Recognizing a strand edge on a DUF3304 protein

An exposed β-strand offers backbone hydrogen bonds that water can satisfy too, so a binder must replace that water while fitting its side chains to the surrounding surface. The DUF3304 domain-containing protein from Paraburkholderia presents such an edge, rich in glycine at one end and flanked by both nonpolar and charged groups.

Target sequence: MDLQVVVYNYWPRAIADVSVNGQYAGGSYGSYGIDGTGGKITCCVKVKTGSMTVDWTLDGPENSPRLGERIHAQASLASVPSDAEFLAVHIYPDQTVVLEATRQLADSRPSKGTAQ

Starting minibinder, 77 residues: PPRAKYIEVDYELDKDTGKIEIPTFSFKDENLNVLRSVTKLRSEMTDEAKDRLRKLKEELMPDSDIDFDRMINAILR

Co-folded model of the target and the binder:
């Protein structure tokens, strides 16, 4: 099933080169809520229920801590509704990811308690 | 051979409705170079404007199985 990918970057810095199960899901994302509340949709990523890998690169100004580090996370997609159009990829500073498949563009989820 | 490999849509949300108001559609090649870019206000996305975008997708991605009409309607829903 092919879904349009929307990435919500909750790190306090930019991230780059997002992928979902090795599939391109956008080249650059500013910090959501700090650098703006808009976004980017990438069409499209093949998805199914179960575990998926999400990867991203830490970006930022020269000499930023961990600049260029590639982070790998596992995330679970519990269900994909038959009318789903979007895959929301929520990327948190604790290096975790929440996935949801939705018919409409999902709301941001900045409060995973302390995630921002 | 296909010229574009990805469609990306940059957007801002309307703060009152939560809907996408000014989508910018970028058709990118495999090296992420932008081949074409189209911005339309939500109010300007008439059937004629959608048809022009679909024809652009067919021009740039002739072998793609992306359902462009479904994609656009989901974005504008």
């Amino acid at each position: 099933m092919d879904l349009q990918v929307v990435v919500y970057n909750y790190w306090p810095r930019a991230i780059a080169d997002v992928s979902v199960n090795g599939q391109y899901a956008g080249g650059s994302y500013g910090s959501y809520g700090i650098d703006g509340t808009g976004g980017k949709i990438t069409c499209c990523v093949k998805v199914k229920t179960g575990s998926m890998t999400v990867d991203w690169t830490l970006d930022g100004p020269e000499n930023s801590p961990r600049l260029g580090e590639r982070i790998h996370a596992q995330a679970s997609l519990a269900s994909v509704p038959s009318d789903a159009e979007f895959l929301a990829v929520h990327i948190y500073p604790d290096q975790t990811v929440v996935l949801e498949a939705t018919r409409q563009l999902a709301d941001s989820r900045p409060s995973k308690g302390t995630a921002q | 051979p296909p010229r574009a490999k990805y469609i990306e849509v940059d957007y801002e949300l309307d703060k009152d409705t939560g809907k996408i108001e000014i989508p910018t559609f970028s058709f990118k090649d495999e090296n992420l170079n932008v081949l074409r870019s189209v911005t339309k206000l939500r109010s300007e996305m008439t059937d004629e404007a959608k048809d022009r975008l679909r024809k652009l997708k067919e021009e740039l991605m002739p072998d793609s199985d992306i359902d462009f009409d479904r994609m656009i309607n989901a974005i504008l829903r």

Nothing here has been assayed: the structures and all effects on binding are a model's predictions.

In the starting design, Ile7, Val9 and Tyr11 of the binder's first strand pair with the backbone of target Cys43, Ile41 and Gly39. The binder's second helix lies against target Gln4, Glu85 and Phe86. Below, residues belong to the binder unless assigned to the target.

1. The first design combines p.Val9Asp, p.Leu13Gly and p.Ile75Asp, and computed binding goes down sharply. Originally, Val9 pairs with target Ile41, Leu13 grazes target Thr37 and Leu105, and Ile75 in the second helix rests on target Gln4. The variant cannot be placed reliably. Burying two new carboxylates may be costly, though no single substitution can be blamed.

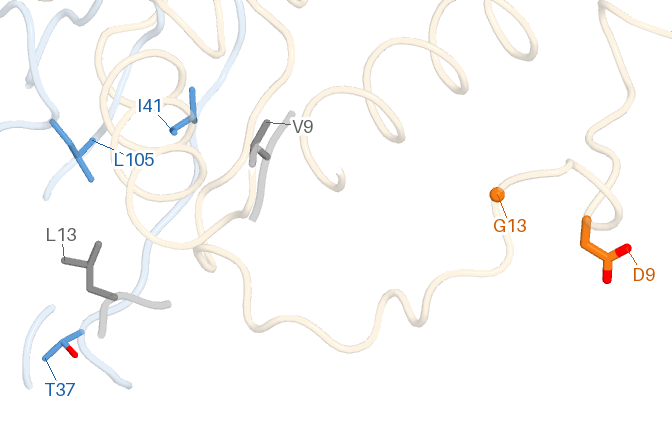
Binder p.Val9Asp and p.Leu13Gly, overlaid on the earlier pose, with old side chains gray, new ones orange and target Thr37, Ile41 and Leu105 blue. Only one of the repeated predictions is pictured each time, with dashes for its possible hydrogen bonds; some don't hold up in repeat predictions, and the text doesn't count them.

2. With p.Leu32Val and p.Ala74Val, the design scores below the starting sequence. Loop residue 32 still touches target Tyr24, and helix residue 74 still meets target Glu85 and Phe86. Asp10 gains a salt bridge to target Lys40, but Met71 loses its backbone hydrogen bond to target Gln4. A β-branched valine may suit the helix less well than alanine.

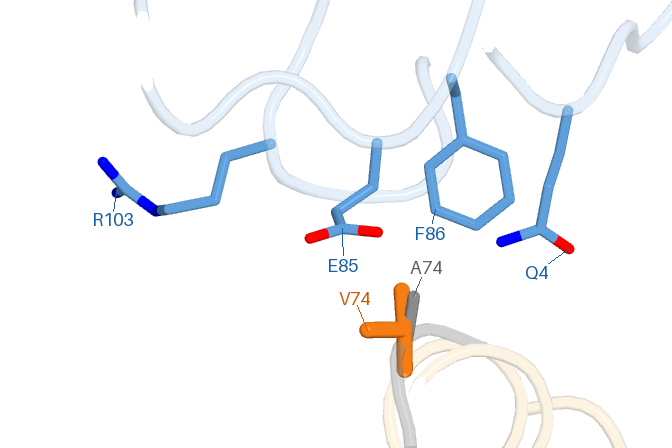
Binder p.Ala74Val among target Gln4, Glu85, Phe86 and Arg103.

3. A design carrying p.Val9Glu and p.Lys28Glu is expected to be a much weaker binder than the start. Reversing the charge of Lys28, in the second strand, could relieve repulsion from target Lys40, but no dependable pose emerges. As in design 1, an acid replaces the valine paired with target Ile41, suggesting that this position needs its nonpolar side chain.

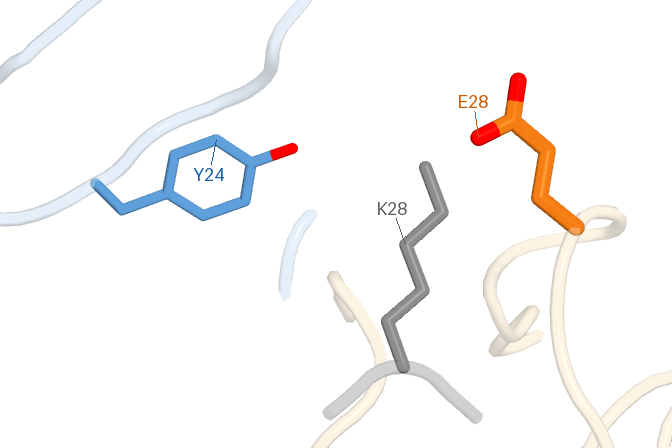
Binder p.Lys28Glu, overlaid on the earlier pose, with target Tyr24.

4. The first strand receives p.Tyr6Trp, p.Glu8Asp and p.Tyr11Lys, and the result is far inferior to the start by the score. Trp6 stays against target Tyr24, but the shorter Asp8 lacks the salt bridge to target Lys40. Lys11 keeps the backbone pairing and touches target Ile41, yet gives up the ring's packing against target Gly38, Gly39, Lys40 and Leu105. The binder shifts, plausibly because both anchors are loosened.

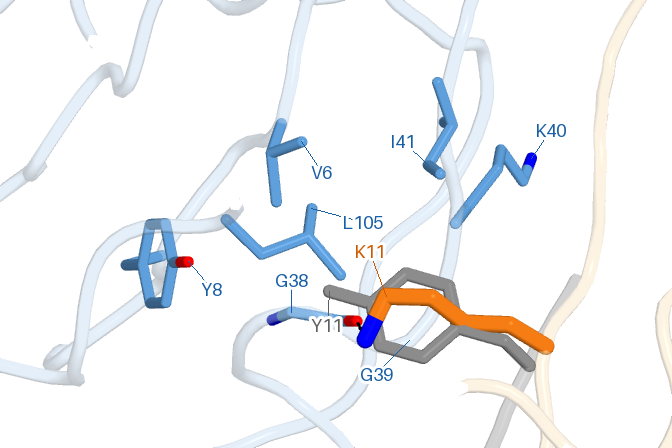
Binder p.Tyr11Lys beside target Gly38, Gly39, Lys40, Ile41 and Leu105.

5. After p.Ile7Gly and p.Glu12Gln, computed binding goes down steeply. Gly7 still pairs with target Cys43, but Gln12 lacks glutamate's hydrogen bond to the backbone of target Gly38, and Tyr11 and Ile20 come away from target Leu105. Glycine's flexibility may destabilize the strand even where its pairing survives.

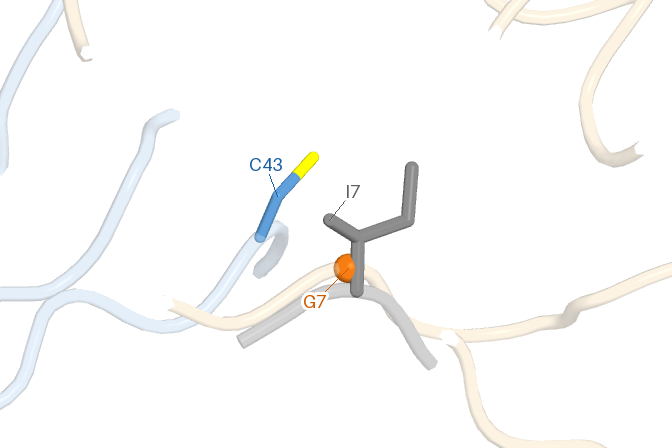
Binder p.Ile7Gly with target Cys43.

6. Three loop substitutions, p.Ile20Leu, p.Leu32Val and p.Ile66Leu, give a design that scores below the start. Val32 and Leu66 retain contact with target Tyr24 and Cys43 respectively, whereas Leu20 only brushes target Leu105, against which isoleucine sits firmly. Shape may therefore matter alongside hydrophobicity, although p.Leu32Val, shared with design 2, could also contribute.

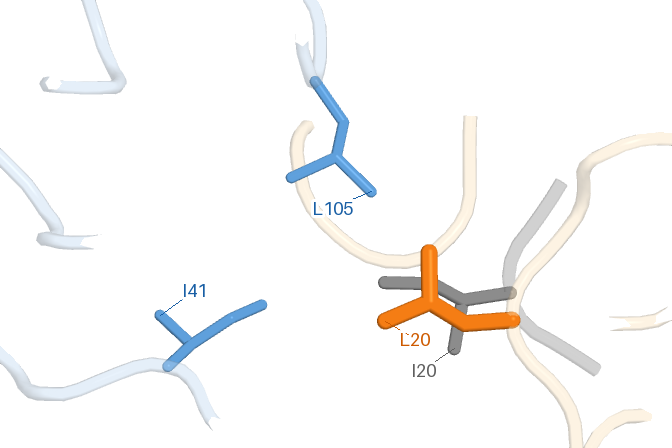
Binder p.Ile20Leu near target Ile41 and Leu105.

7. With p.Ile7Leu and p.Arg77Leu, computed binding is essentially unchanged. Leu7 preserves the pairing with target Cys43. Terminal Leu77 still lies against target Arg103 and Gln104, shedding both a hydrogen bond to that arginine's backbone and the repulsion between like charges. These effects may cancel. The starting sequence remains the best design so far.

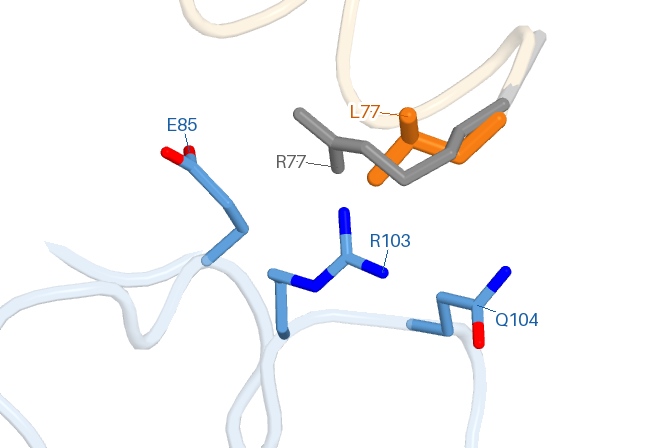
Binder p.Arg77Leu with target Glu85, Arg103 and Gln104.

8. Pairing p.Glu12Tyr with p.Arg70Val yields a design expected to be a weaker binder. In the second helix, Val70 touches target Glu85 and Phe86 but cannot reproduce arginine's salt bridge to target Glu85 or hydrogen bond to the backbone of target Ala84. Tyr12 trades a hydrogen bond to target Gly38 for contact with target Thr37, and packing against target Leu105 is lost. The new contacts apparently do not compensate.

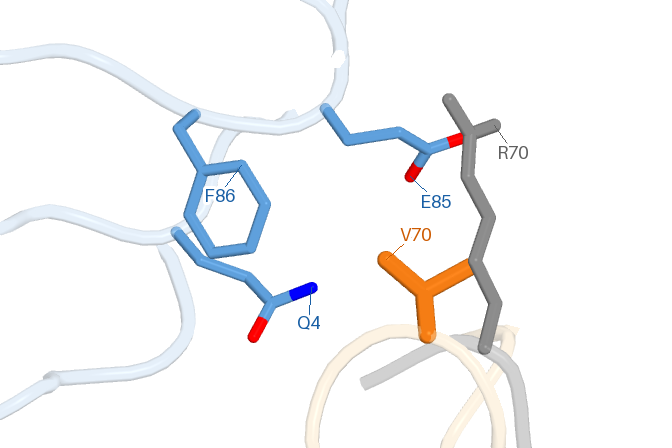
Binder p.Arg70Val with target Gln4, Glu85 and Phe86, the old binder overlaid on the new pose.

9. The substitutions p.Asp10Pro, p.Lys57Tyr and p.Asp69Ser come together, and computed binding goes up. Pro10, like the aspartate, only skims target Gly39 and Lys40, while helix positions 57 and 69 make no lasting target contact. Elsewhere, Ile66 gains contact with target Cys44 and Arg70 bonds to the backbone of target Ser82, while Glu12 releases target Gly38. Proline may restrain the strand helpfully, but the contacts do not identify a cause. All three substitutions are carried forward.

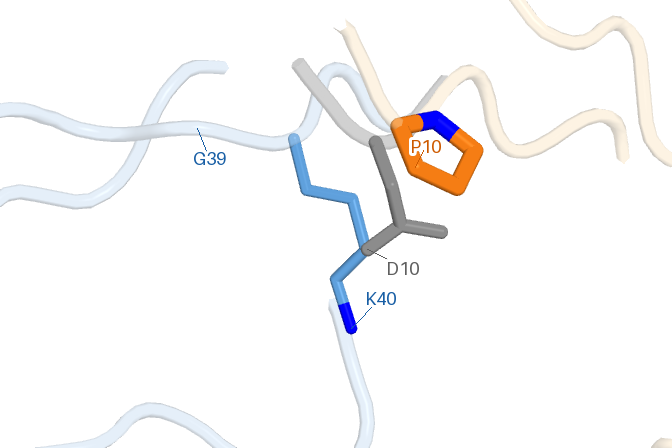
Binder p.Asp10Pro beside target Gly39 and Lys40.

10. Adding p.Pro1Ser and p.Pro23Met makes a design superior to design 9 by the score. Neither the N-terminal residue nor position 23, in the second strand, steadily touches the target before or after, so the effect is presumably indirect. Pro10 now rests on target Lys40, Glu12 hydrogen-bonds to target Thr37, and Leu13 extends the backbone pairing to that threonine, while Ile75 leaves target Gln4. Removing a proline may let the binder's sheet settle differently. This becomes the best design so far.

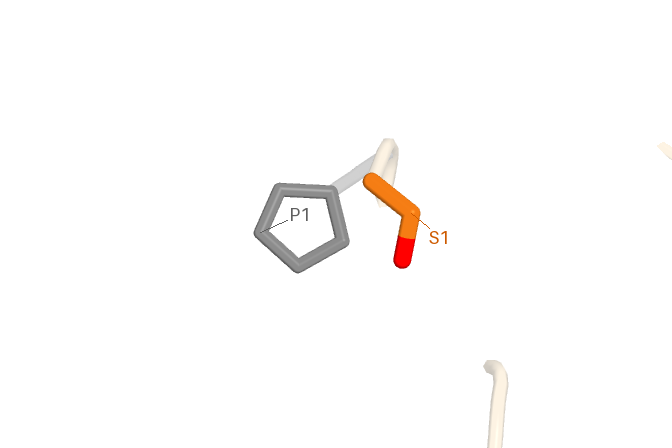
Binder p.Pro1Ser, with no target residue near enough to draw.

11. The first strand takes p.Glu8Leu, p.Tyr11His and p.Glu12Arg, and the design scores far below design 10. No trustworthy pose is found, so only the old contacts offer clues. Leucine cannot make Glu8's hydrogen bond to target Tyr24 or salt bridge to target Lys40, histidine offers less packing surface than tyrosine, and arginine reverses the charge beside target Thr37.

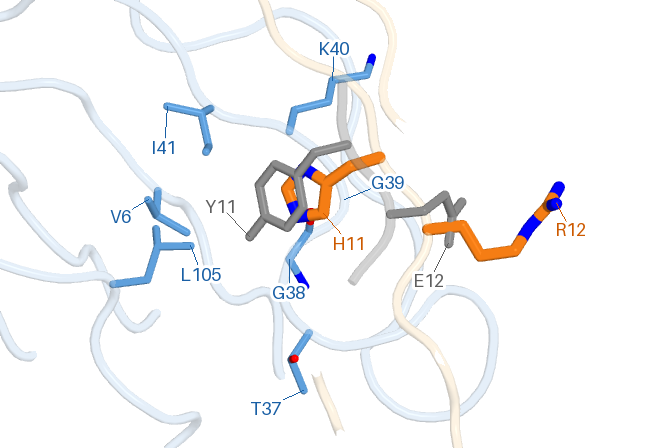
Binder p.Tyr11His and p.Glu12Arg with target Val6, Thr37 through Ile41, and Leu105.

12. With p.Leu13Gln and p.Ile75Phe, the design is expected to be a much weaker binder than design 10. Gln13 keeps the backbone bond to target Thr37 but loses leucine's packing there. Phe75 meets target Ile41, as isoleucine does in design 10. A more polar strand residue or a crowded ring could be responsible, but these modest contact changes hardly explain so large a drop.

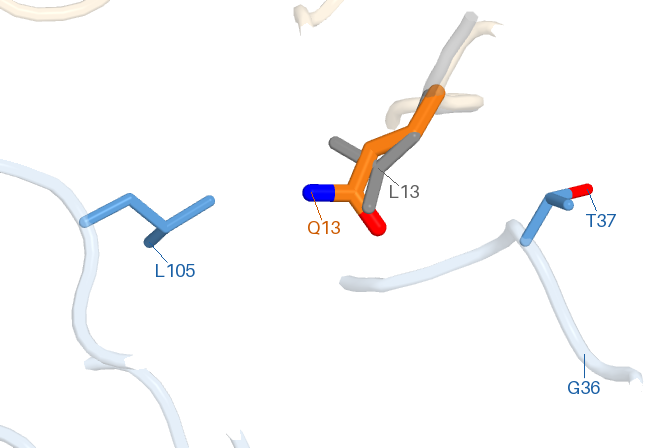
Binder p.Leu13Gln near target Gly36, Thr37 and Leu105.

13. Introducing p.Val9Ala, p.Ile20Glu and p.Leu32Gly sends computed binding far down. The complex has no well-defined arrangement. The substitutions trim the residue paired with target Ile41, put a charge where isoleucine covers target Leu105, and remove the side chain touching target Tyr24. Since this change at position 9 adds no charge, valine's bulk and preference for strands may matter too.

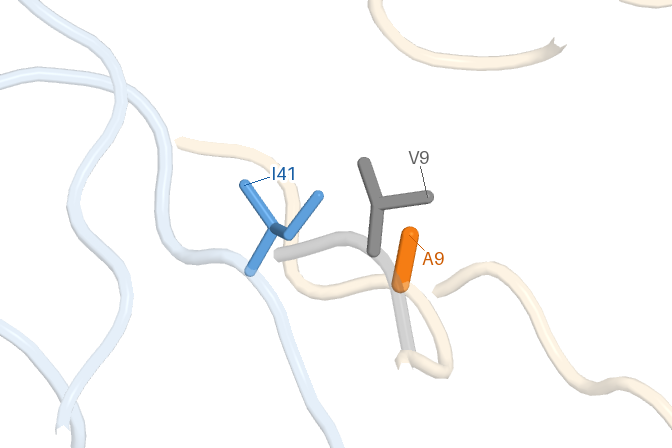
Binder p.Val9Ala with target Ile41.

14. The combination of p.Glu8Gln, p.Ile66Glu and p.Ala74Met is greatly inferior by the score to the best design so far. Gln8 hydrogen-bonds to target Tyr24 and Thr42 but, being neutral, forms no salt bridge with target Lys40. Glu66 abandons target Cys43 and Cys44 for the like-charged target Asp2. Met74 keeps alanine's partners, while Arg77 loses its hold on target Arg103. Poorer charge matching and lost packing probably both count.

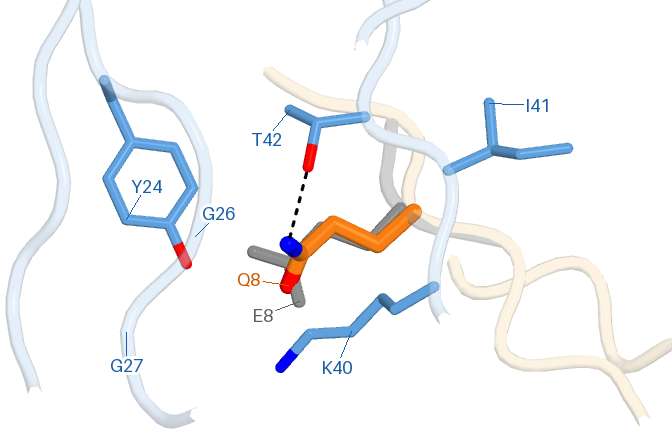
Binder p.Glu8Gln among target Tyr24, Lys40 and Thr42.

15. A design with p.Tyr11Gln, p.Asp65Glu and p.Met71Asn scores far below design 10. Gln11 retains only its backbone bond to target Gly39, and Glu12 and Leu13 detach from target Thr37. Asn71 hydrogen-bonds to target Gln4 but lacks methionine's packing there and against target Cys43. Loop residue 65 escapes the like charge of target Asp2, seemingly too little to offset these losses.

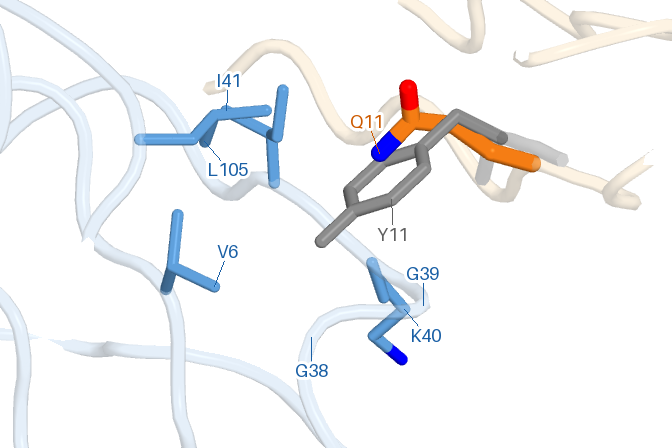
Binder p.Tyr11Gln with target Val6, Gly38 through Ile41, and Leu105.

16. When p.Pro10Asp accompanies p.Tyr11Met, computed binding goes down sharply. The restored Asp10 forms a salt bridge with target Lys40. Met11 still covers target Gly39, Lys40 and Ile41 but misses target Gly38 and Leu105. Ile20 also leaves that leucine, and both hydrogen bonds to target Thr37 disappear. A flexible chain seems a poor replacement for the ring, although losing proline may share the blame.

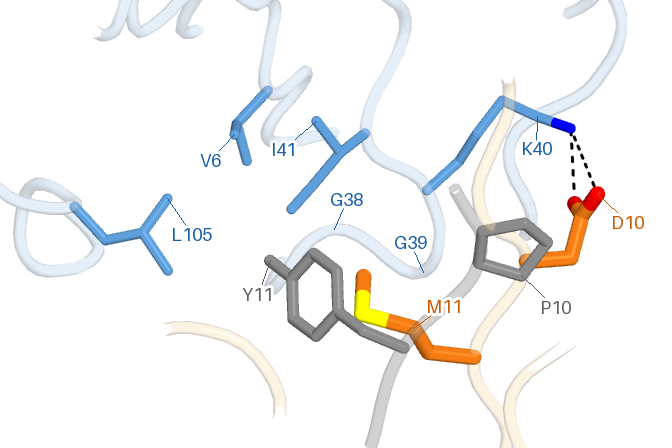
Binder p.Tyr11Met and p.Pro10Asp beside target Val6, Gly38 through Ile41, and Leu105.

Design 10 is the best overall, carrying p.Pro1Ser, p.Asp10Pro, p.Pro23Met, p.Lys57Tyr and p.Asp69Ser. It is expected to be a far stronger binder than the start, and its interface is predicted with confidence.

Final sequence: SPRAKYIEVPYELDKDTGKIEIMTFSFKDENLNVLRSVTKLRSEMTDEAKDRLRKLYEELMPDSDIDFSRMINAILR

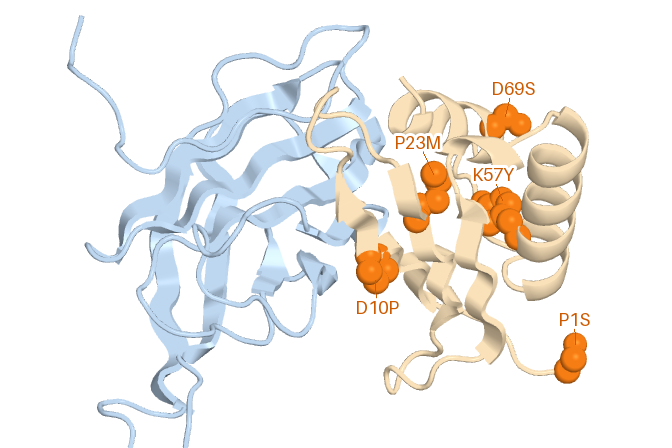
The final complex, with the target pale blue, the binder pale orange and side chains that differ from the start as orange spheres.

The predictions favor a binder strand paired through positions 7, 9, 11 and 13 with target Cys43, Ile41, Gly39 and Thr37. Because substitutions always come in groups, the side-chain preferences are inferences. They point to isoleucine or leucine at 7, valine at 9 and leucine at 13, with glutamate at 8 to reach target Tyr24 and Lys40. Tyrosine at 11 supplies a broad ring that spans the target's glycines and its Leu105.

Around the strand, the predictions favor nonpolar Ile20 on target Leu105, Leu32 on target Tyr24, Ile66 and Met71 on target Cys43, and Ile75 on target Ile41, with a positive Arg70 and a small Ala74 beside target Glu85. They disfavor acids at nonpolar contacts, glycine in the pairing strand, and the smaller or more flexible replacements tried for Tyr11. An extra salt bridge from Asp10 to target Lys40 brings no evident benefit. The computed gains come with the main contact residues left intact, proline at 10, and substitutions away from the interface.